Mutations of a minibinder against a TACK group methyltransferase domain protein

The starting design was a 63-residue minibinder that sat against a methyltransferase type 11 domain-containing protein from the TACK group. Its first strand paired with a target strand, and the end of its helix rested on a neighbouring hydrophobic patch. All structures, gains, losses and neutral effects described here were computed, not measured.

Target sequence: MPAKDTETLAKWYDALSKNYDELYSEEQGKKHAKVLQLLHNKAFKLIVDVGCGTGKLLGLICSQGQVSLGVDLSSQMLIKAKHRTTNTGIQLVRADASHLPFQDQVADGVTSVSMTESGSVSEKHFNELSRIATKDATLIMTIFDDKDQTSWKQPDETKLELVASFSNRERLYLLDGAKHRVMASSESSALV

Starting binder sequence: MKLIEIDFHEENVSLEGKYDVESNRIYLKTKVTDKEKRKKLLKEARKVLKYFPKPVIEFIFDF

In silico complex, binder last:
Amino acid sequence: MPAKDTETLAKWYDALSKNYDELYSEEQGKKHAKVLQLLHNKAFKLIVDVGCGTGKLLGLICSQGQVSLGVDLSSQMLIKAKHRTTNTGIQLVRADASHLPFQDQVADGVTSVSMTESGSVSEKHFNELSRIATKDATLIMTIFDDKDQTSWKQPDETKLELVASFSNRERLYLLDGAKHRVMASSESSALV
Amino acid sequence: MKLIEIDFHEENVSLEGKYDVESNRIYLKTKVTDKEKRKKLLKEARKVLKYFPKPVIEFIFDF
């Protein structure tokens, strides 16, 4: 399975997209339900789903008044996502998660669930998710345990909260910036 | 040079964008001939593009 360059990787995922939802639907359902639980009663100006696949999760998250963007490297997955997200207000971007086209600190919601088959979230991917997220953003991501432990290891535990574990060595993490913002307000005065 | 593909879609019609990171330009293209649908698609595109680093917008409507 060649994964040395972005275009080859995208073609490989394109070939898999026709069967992907069928093969992993039970597992996706568990992850999506947990994500929805974590996002319950939150409202976003901009939410970005990095690795959106066919748009299933983002379709469940989107709401009126919210800008909802799906990002994926696979053209075939985005074709399916376009059909699923018609008339929802979701817009789609074909991009590498290591080089997102957004400004710093613009998304108050960021999700990255079951993105990549490489077994772990790379430092470049995490840095990009952190870069585009606002200081008070909600960030939800999964990280796969790496058998070789030769890649970037899990985030600092004081920053990301482990909230679920799933089969195939996948773990779900939450960074809820609103909790950190409340702590900062109690330590210093803030204008209302 | 990398081109990022963006699909702005509404009501079963779409506006295709190709964003050039190096030049900070986005090239917008559509087969939609209905002027009101074009305006709506462009309005939706601008809501998204404000989160990009203020790209120069180039229209390619003559296809």
């Amino acid at each position: 399975m060649p994964a040395k360059d972005t275009e080859t990787l995208a073609k490989w995922y394109d070939a898999l997209s026709k069967n992907y939802d069928e093969l992993y639907s039970e597992e996706q359902g568990k992850k999506h339900a947990k994500v929805l639980q974590l996002l319950h009663n939150k409202a976003f100006k901009l939410i970005v789903d990095v690795g959106c696949g066919t748009g299933k999760l983002l379709g469940l998250i989107c709401s009126q008044g919210q800008v909802s963007l799906g990002v994926d490297l696979s053209s075939q997955m985005l074709i399916k996502a376009k059909h699923r997200t018609t008339n929802t207000g979701i817009q789609l971007v074909r991009a590498d998660a290591s080089h997102l086209p957004f400004q710093d600190q613009v998304a108050d919601g960021v999700t990255s669930v079951s993105m990549t088959e490489s077994g772990s979230v790379s430092e470049k991917h995490f840095n990009e998710l952190s870069r585009i997220a606002t200081k008070d953003a909600t960030l939800i991501m999964t990280i796969f345990d790496d058998k070789d432990q030769t890649s970037w290891k899990q985030p600092d535990e004081t920053k990301l909260e482990l909230v679920a574990s799933f089969s195939n060595r996948e773990r779900l993490y939450l960074l809820d910036g609103a909790k950190h913002r409340v702590m900062a307000s109690s330590e210093s005065s803030a204008l209302v | 040079m990398k081109l990022i593909e963006i699909d702005f879609h509404e009501e079963n019609v779409s506006l295709e964008g190709k964003y050039d990171v190096e030049s900070n330009r986005i090239y917008l293209k559509t087969k939609v001939t209905d002027k009101e649908k074009r305006k709506k698609l462009l309005k939706e595109a601008r809501k998204v593009l404000k989160y990009f680093p203020k790209p120069v917008i180039e229209f390619i409507f003559d296809f």

Along the paired strands, binder Glu5 and Asp7 made backbone hydrogen bonds to target Arg94 and Leu92. Binder Ile4 lay against target Ala95 and Pro101, and binder Ile6 against target Val93. From the helix and the following loop, binder Val48, Tyr51 and Phe52 covered target Leu46, Val67, Leu69, Pro101, Phe102 and Val106. Each mutant was compared with the parent sequence, meaning the best design at that point. All mutations were in the binder.

Glu11Lys left predicted binding about the same. The loop glutamate had hydrogen-bonded through its backbone to target Asn87, whereas lysine only grazed Thr86 and Asn87. Binder Phe8 also lost contact with target Gln91, so neither interaction appeared essential.

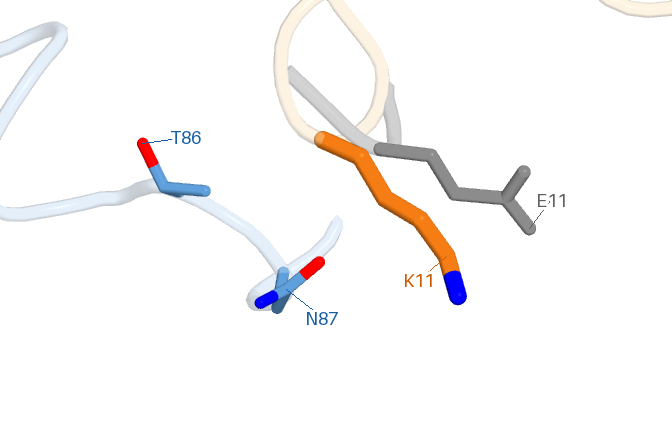
Glu11Lys beside target Thr86 and Asn87, with the old side chain in gray, the new one in orange and target residues in blue. Here and below, any dashes link polar atoms that lie close in one sampled model; the text counts only contacts that most of the models share.

Ser14Asn was expected neither to help nor to hurt. The serine, on the second strand, had hydrogen-bonded to target Lys82, which asparagine scarcely touched, suggesting that this bond contributed little.

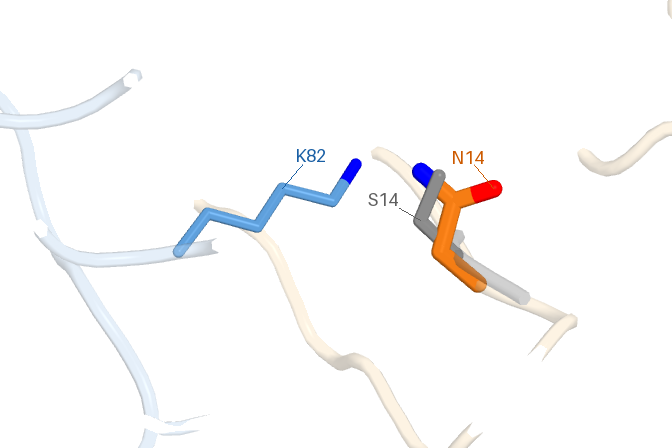
Ser14Asn beside target Lys82.

Tyr51Ile produced a large predicted loss. At the end of the helix, tyrosine had rested on target Leu46, Val67 and Val106 and shared a backbone hydrogen bond with Gln103. The mutant could not be placed reliably on the target. Isoleucine, although hydrophobic, may have been too short to replace the ring.

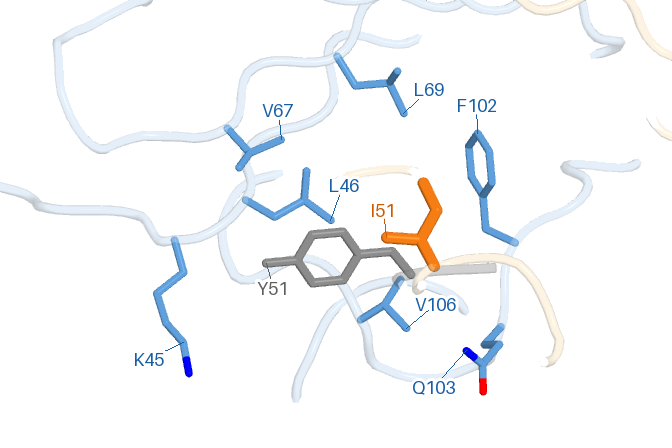
Tyr51Ile among target residues including Leu46, Val67, Gln103 and Val106.

The Tyr51Lys mutant was also far less likely to bind, by the model, and its position on the target was uncertain. A flexible, charged side chain was presumably a poor substitute for a broad aromatic face on this nonpolar patch. Tyr51 was retained.

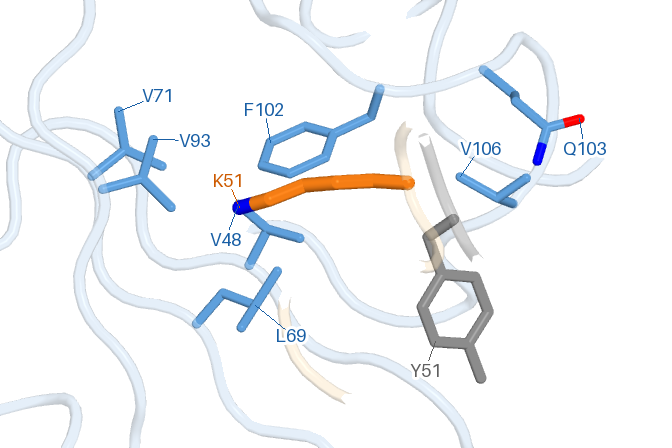
Tyr51Lys overlaid on the parent's pose, near target Leu69, Phe102, Gln103 and Val106.

Glu5Asn/Glu10Lys was predicted to bind about as well as the parent sequence. Asn5 kept the backbone bond to target Arg94 but gave up the salt bridge and packing. Position 10 traded a glancing contact with target Asn87 for one with Thr86, and binder Phe8 came away from target Gln91.

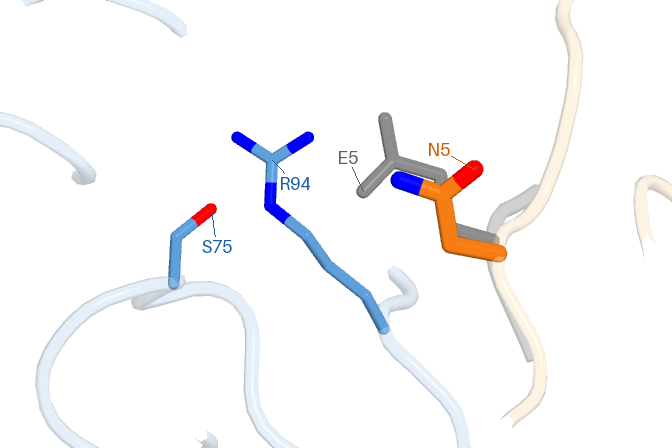
Glu5Asn beside target Ser75 and Arg94.

His9Arg gave a predicted gain and was carried forward. Like histidine, this first-strand arginine hydrogen-bonded to target Thr85, the Ile90 backbone and, through its own backbone, Gln91. It added a bond to the backbone of target Lys82, while histidine's packing against Lys82 and Leu92 disappeared. Binder Asp7 and Phe8 also stopped packing against target Lys82 and Gln91, respectively. A longer hydrogen-bond donor may have reached the backbone carbonyls at the end of the target helix more easily.

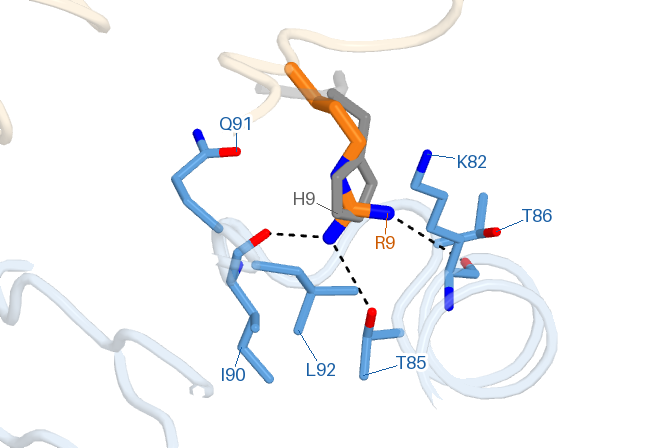
His9Arg among target Lys82, Thr85, Ile90, Gln91 and Leu92.

On the new parent sequence, Ile4Val brought no appreciable predicted change. Valine lay against target Ala95 and Pro101 as isoleucine had, so the smaller branched side chain seemed sufficient.

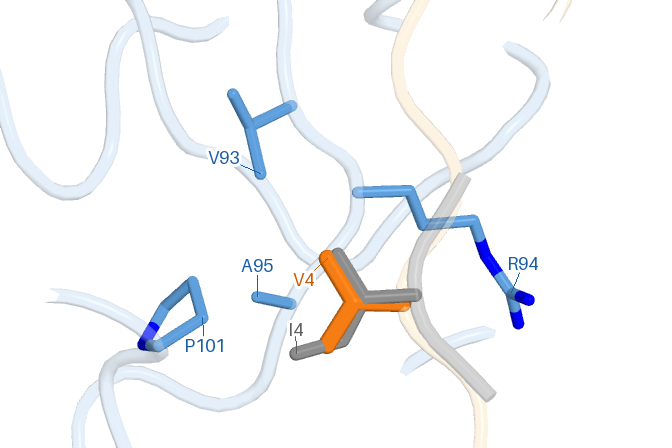
Ile4Val near target Val93, Arg94, Ala95 and Pro101.

Asp7Thr was neutral by the model. Threonine gave up the salt bridge to target Lys82 and showed the backbone bond to Leu92 seen in the starting design. A contact between binder Met1 and target Arg94 was also lost, at no evident cost.

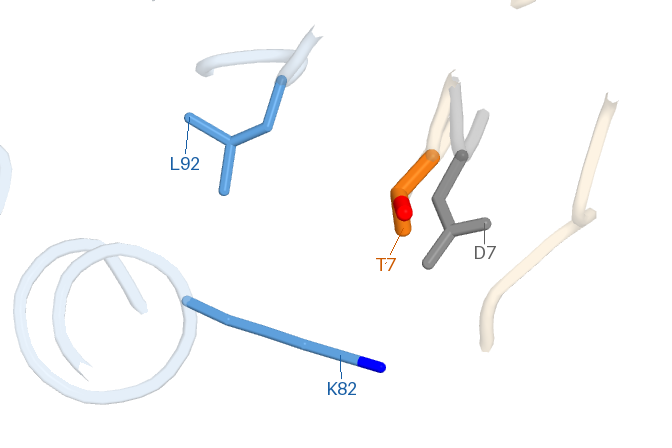
Asp7Thr beside target Lys82 and Leu92.

The Glu44Ile mutant was predicted to bind better and became the parent sequence. The helix glutamate had made no consistent target contact, whereas isoleucine packed against target Gln91. Binder Lys47 also settled onto target Val67, while binder Met1 left target Arg94. The gain plausibly came from extending the helix's contact surface with a nonpolar side chain.

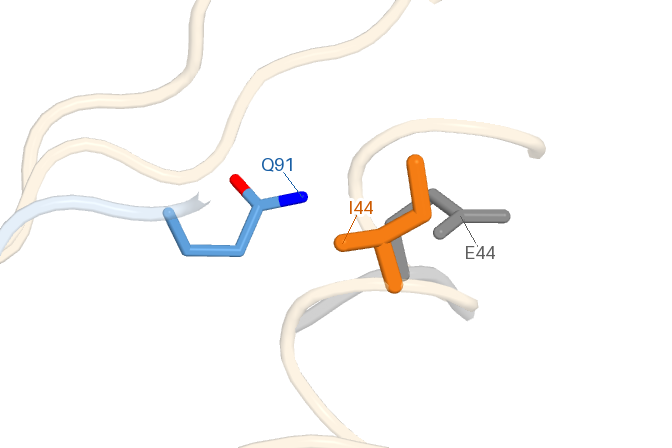
Glu44Ile beside target Gln91.

Ile6His/Arg9Gln was expected to hurt greatly. His6 still touched target Val93, but placed a polar ring against that nonpolar side chain. Gln9 kept its backbone bond to target Gln91 and rested against Lys82, but lacked the parent's hydrogen bonds to Lys82, Thr85 and Ile90 and its contact with Leu92. The salt bridge from binder Glu5 and the packing of binder Lys47 also vanished, although binder Val48 gained contact with target Gln91. This mutant alone could not show which mutation was responsible.

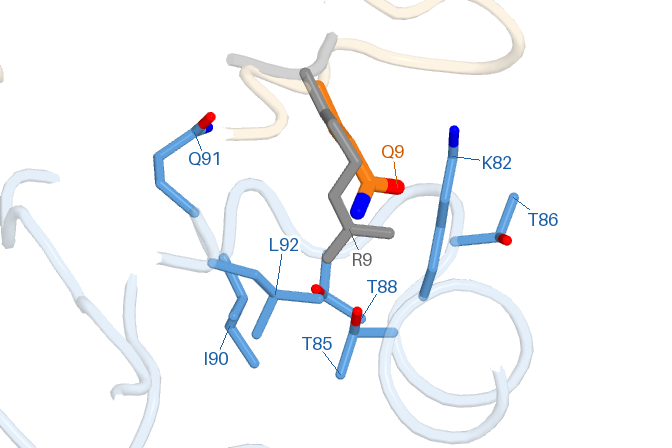
Arg9Gln among target Lys82, Thr85, Ile90, Gln91 and Leu92.

For Glu5Thr/Glu11Asn, the prediction was essentially unchanged. Thr5 retained only the backbone bond to target Arg94, and Asn11 brushed target Thr86 and Asn87 as lightly as glutamate had.

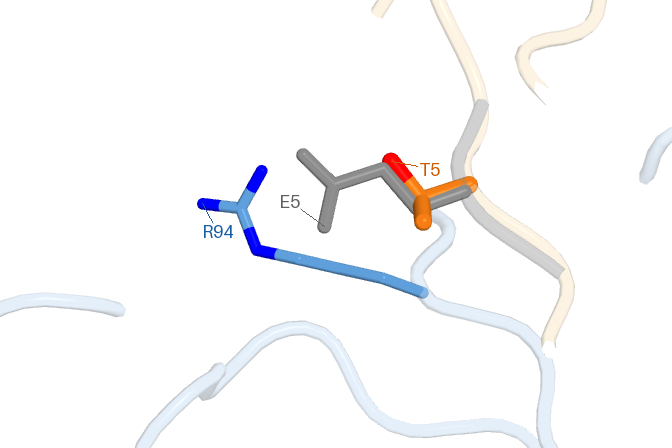
Glu5Thr beside target Arg94.

Glu5Asp yielded neither a predicted gain nor a loss. The shorter acid preserved the backbone bond and salt bridge to target Arg94, losing only the packing against it.

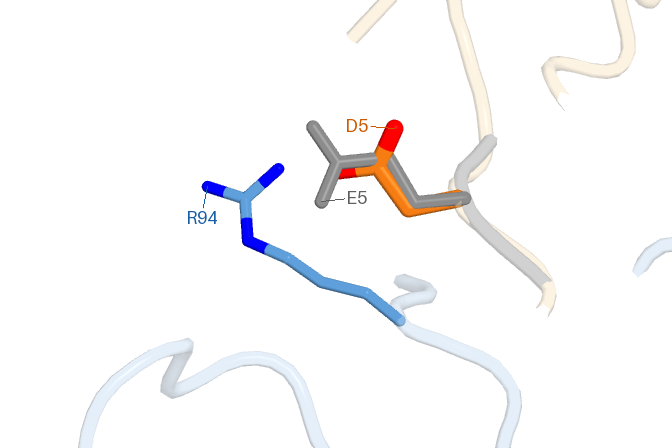
Glu5Asp next to target Arg94.

The Asp7Ser mutant was about as likely to bind as the parent sequence, by the model. Serine kept the backbone bond to target Leu92 but lost the salt bridge to Lys82. Binder Glu16 paired with that lysine instead, perhaps compensating.

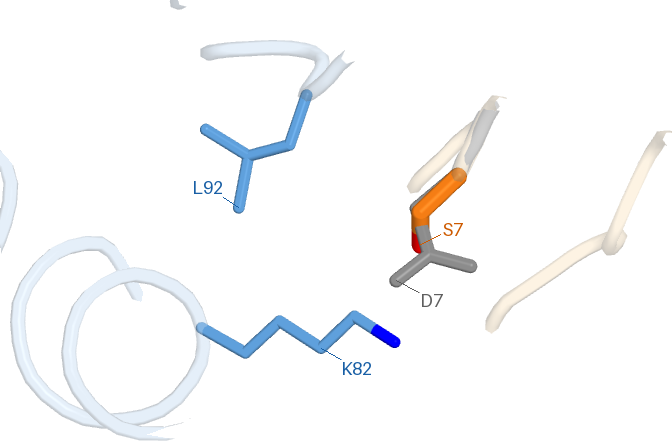
Asp7Ser beside target Lys82 and Leu92.

Glu5Phe had little predicted effect. The ring lay against target Arg94 without a salt bridge, and the backbone bond persisted. That bond had survived every substitution at this position, suggesting that strand pairing mattered more there than the side chain.

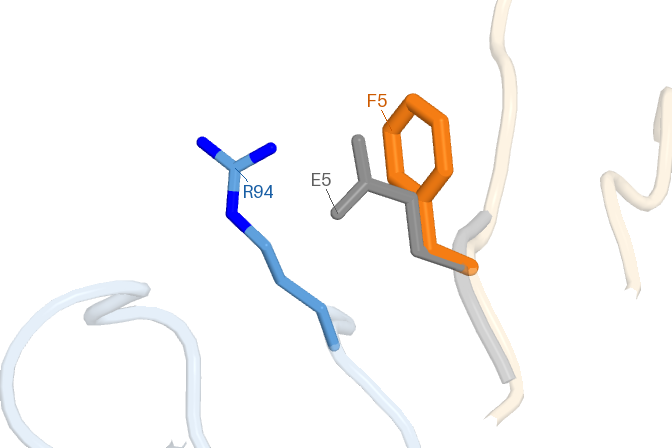
Glu5Phe alongside target Arg94.

Asp7Thr/Arg9Gln gave a predicted gain and was kept. Thr7 packed against target Lys82 in place of the salt bridge and held the backbone bond to Leu92. Gln9 lost arginine's bond to the target Lys82 backbone and its contact with Leu92, but maintained the bonds to Thr85, Ile90 and Gln91. Target Lys82 gained a hydrogen bond from binder Ser14 and a salt bridge with binder Glu16, and binder Val48 packed against target Gln91. The two mutations may have acted together to rearrange the contacts around Lys82, and neither could be credited alone. The presence of Gln9 here also pointed to His6 as the likelier cause of the Ile6His/Arg9Gln loss, without proving it.

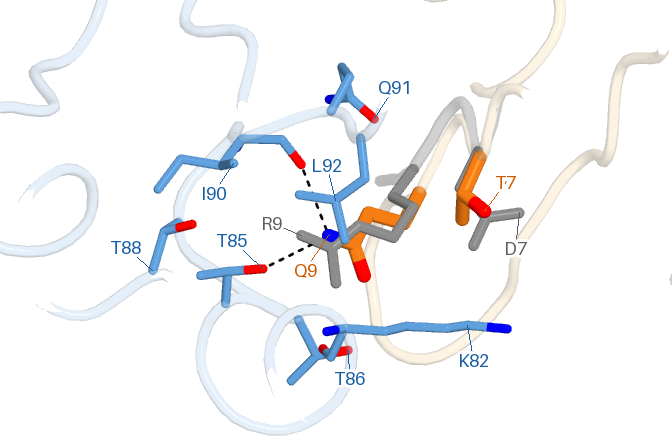
Asp7Thr and Arg9Gln among target Lys82, Thr85, Ile90, Gln91 and Leu92.

The best design was therefore Asp7Thr/His9Gln/Glu44Ile relative to the start. It was predicted to bind far better than the starting design, and its interface was modelled with confidence.

Final binder sequence: MKLIEITFQEENVSLEGKYDVESNRIYLKTKVTDKEKRKKLLKIARKVLKYFPKPVIEFIFDF

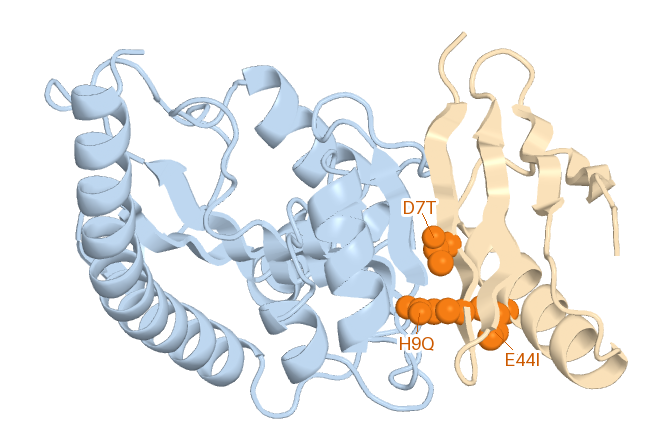
The final complex, with the target in pale blue, the binder in pale orange and the side chains of Thr7, Gln9 and Ile44 as orange spheres.

Overall, the predictions favored a binder strand paired through positions 5 and 7 with target Arg94 and Leu92, carrying branched hydrophobic residues at 4 and probably 6. Position 9 called for a polar side chain able to hydrogen-bond to target Thr85 and Ile90, with glutamine faring best when accompanied by Thr7. On the helix, the predictions favored Ile44 against target Gln91 and the Tyr51 ring on target Leu46, Val67 and Val106, flanked by binder Val48 and Phe52. Binder positions 5, 10, 11 and 14 tolerated the substitutions tried. The changes to avoid were replacing Tyr51 with a smaller aliphatic or charged residue and, less certainly, placing a polar residue at position 6.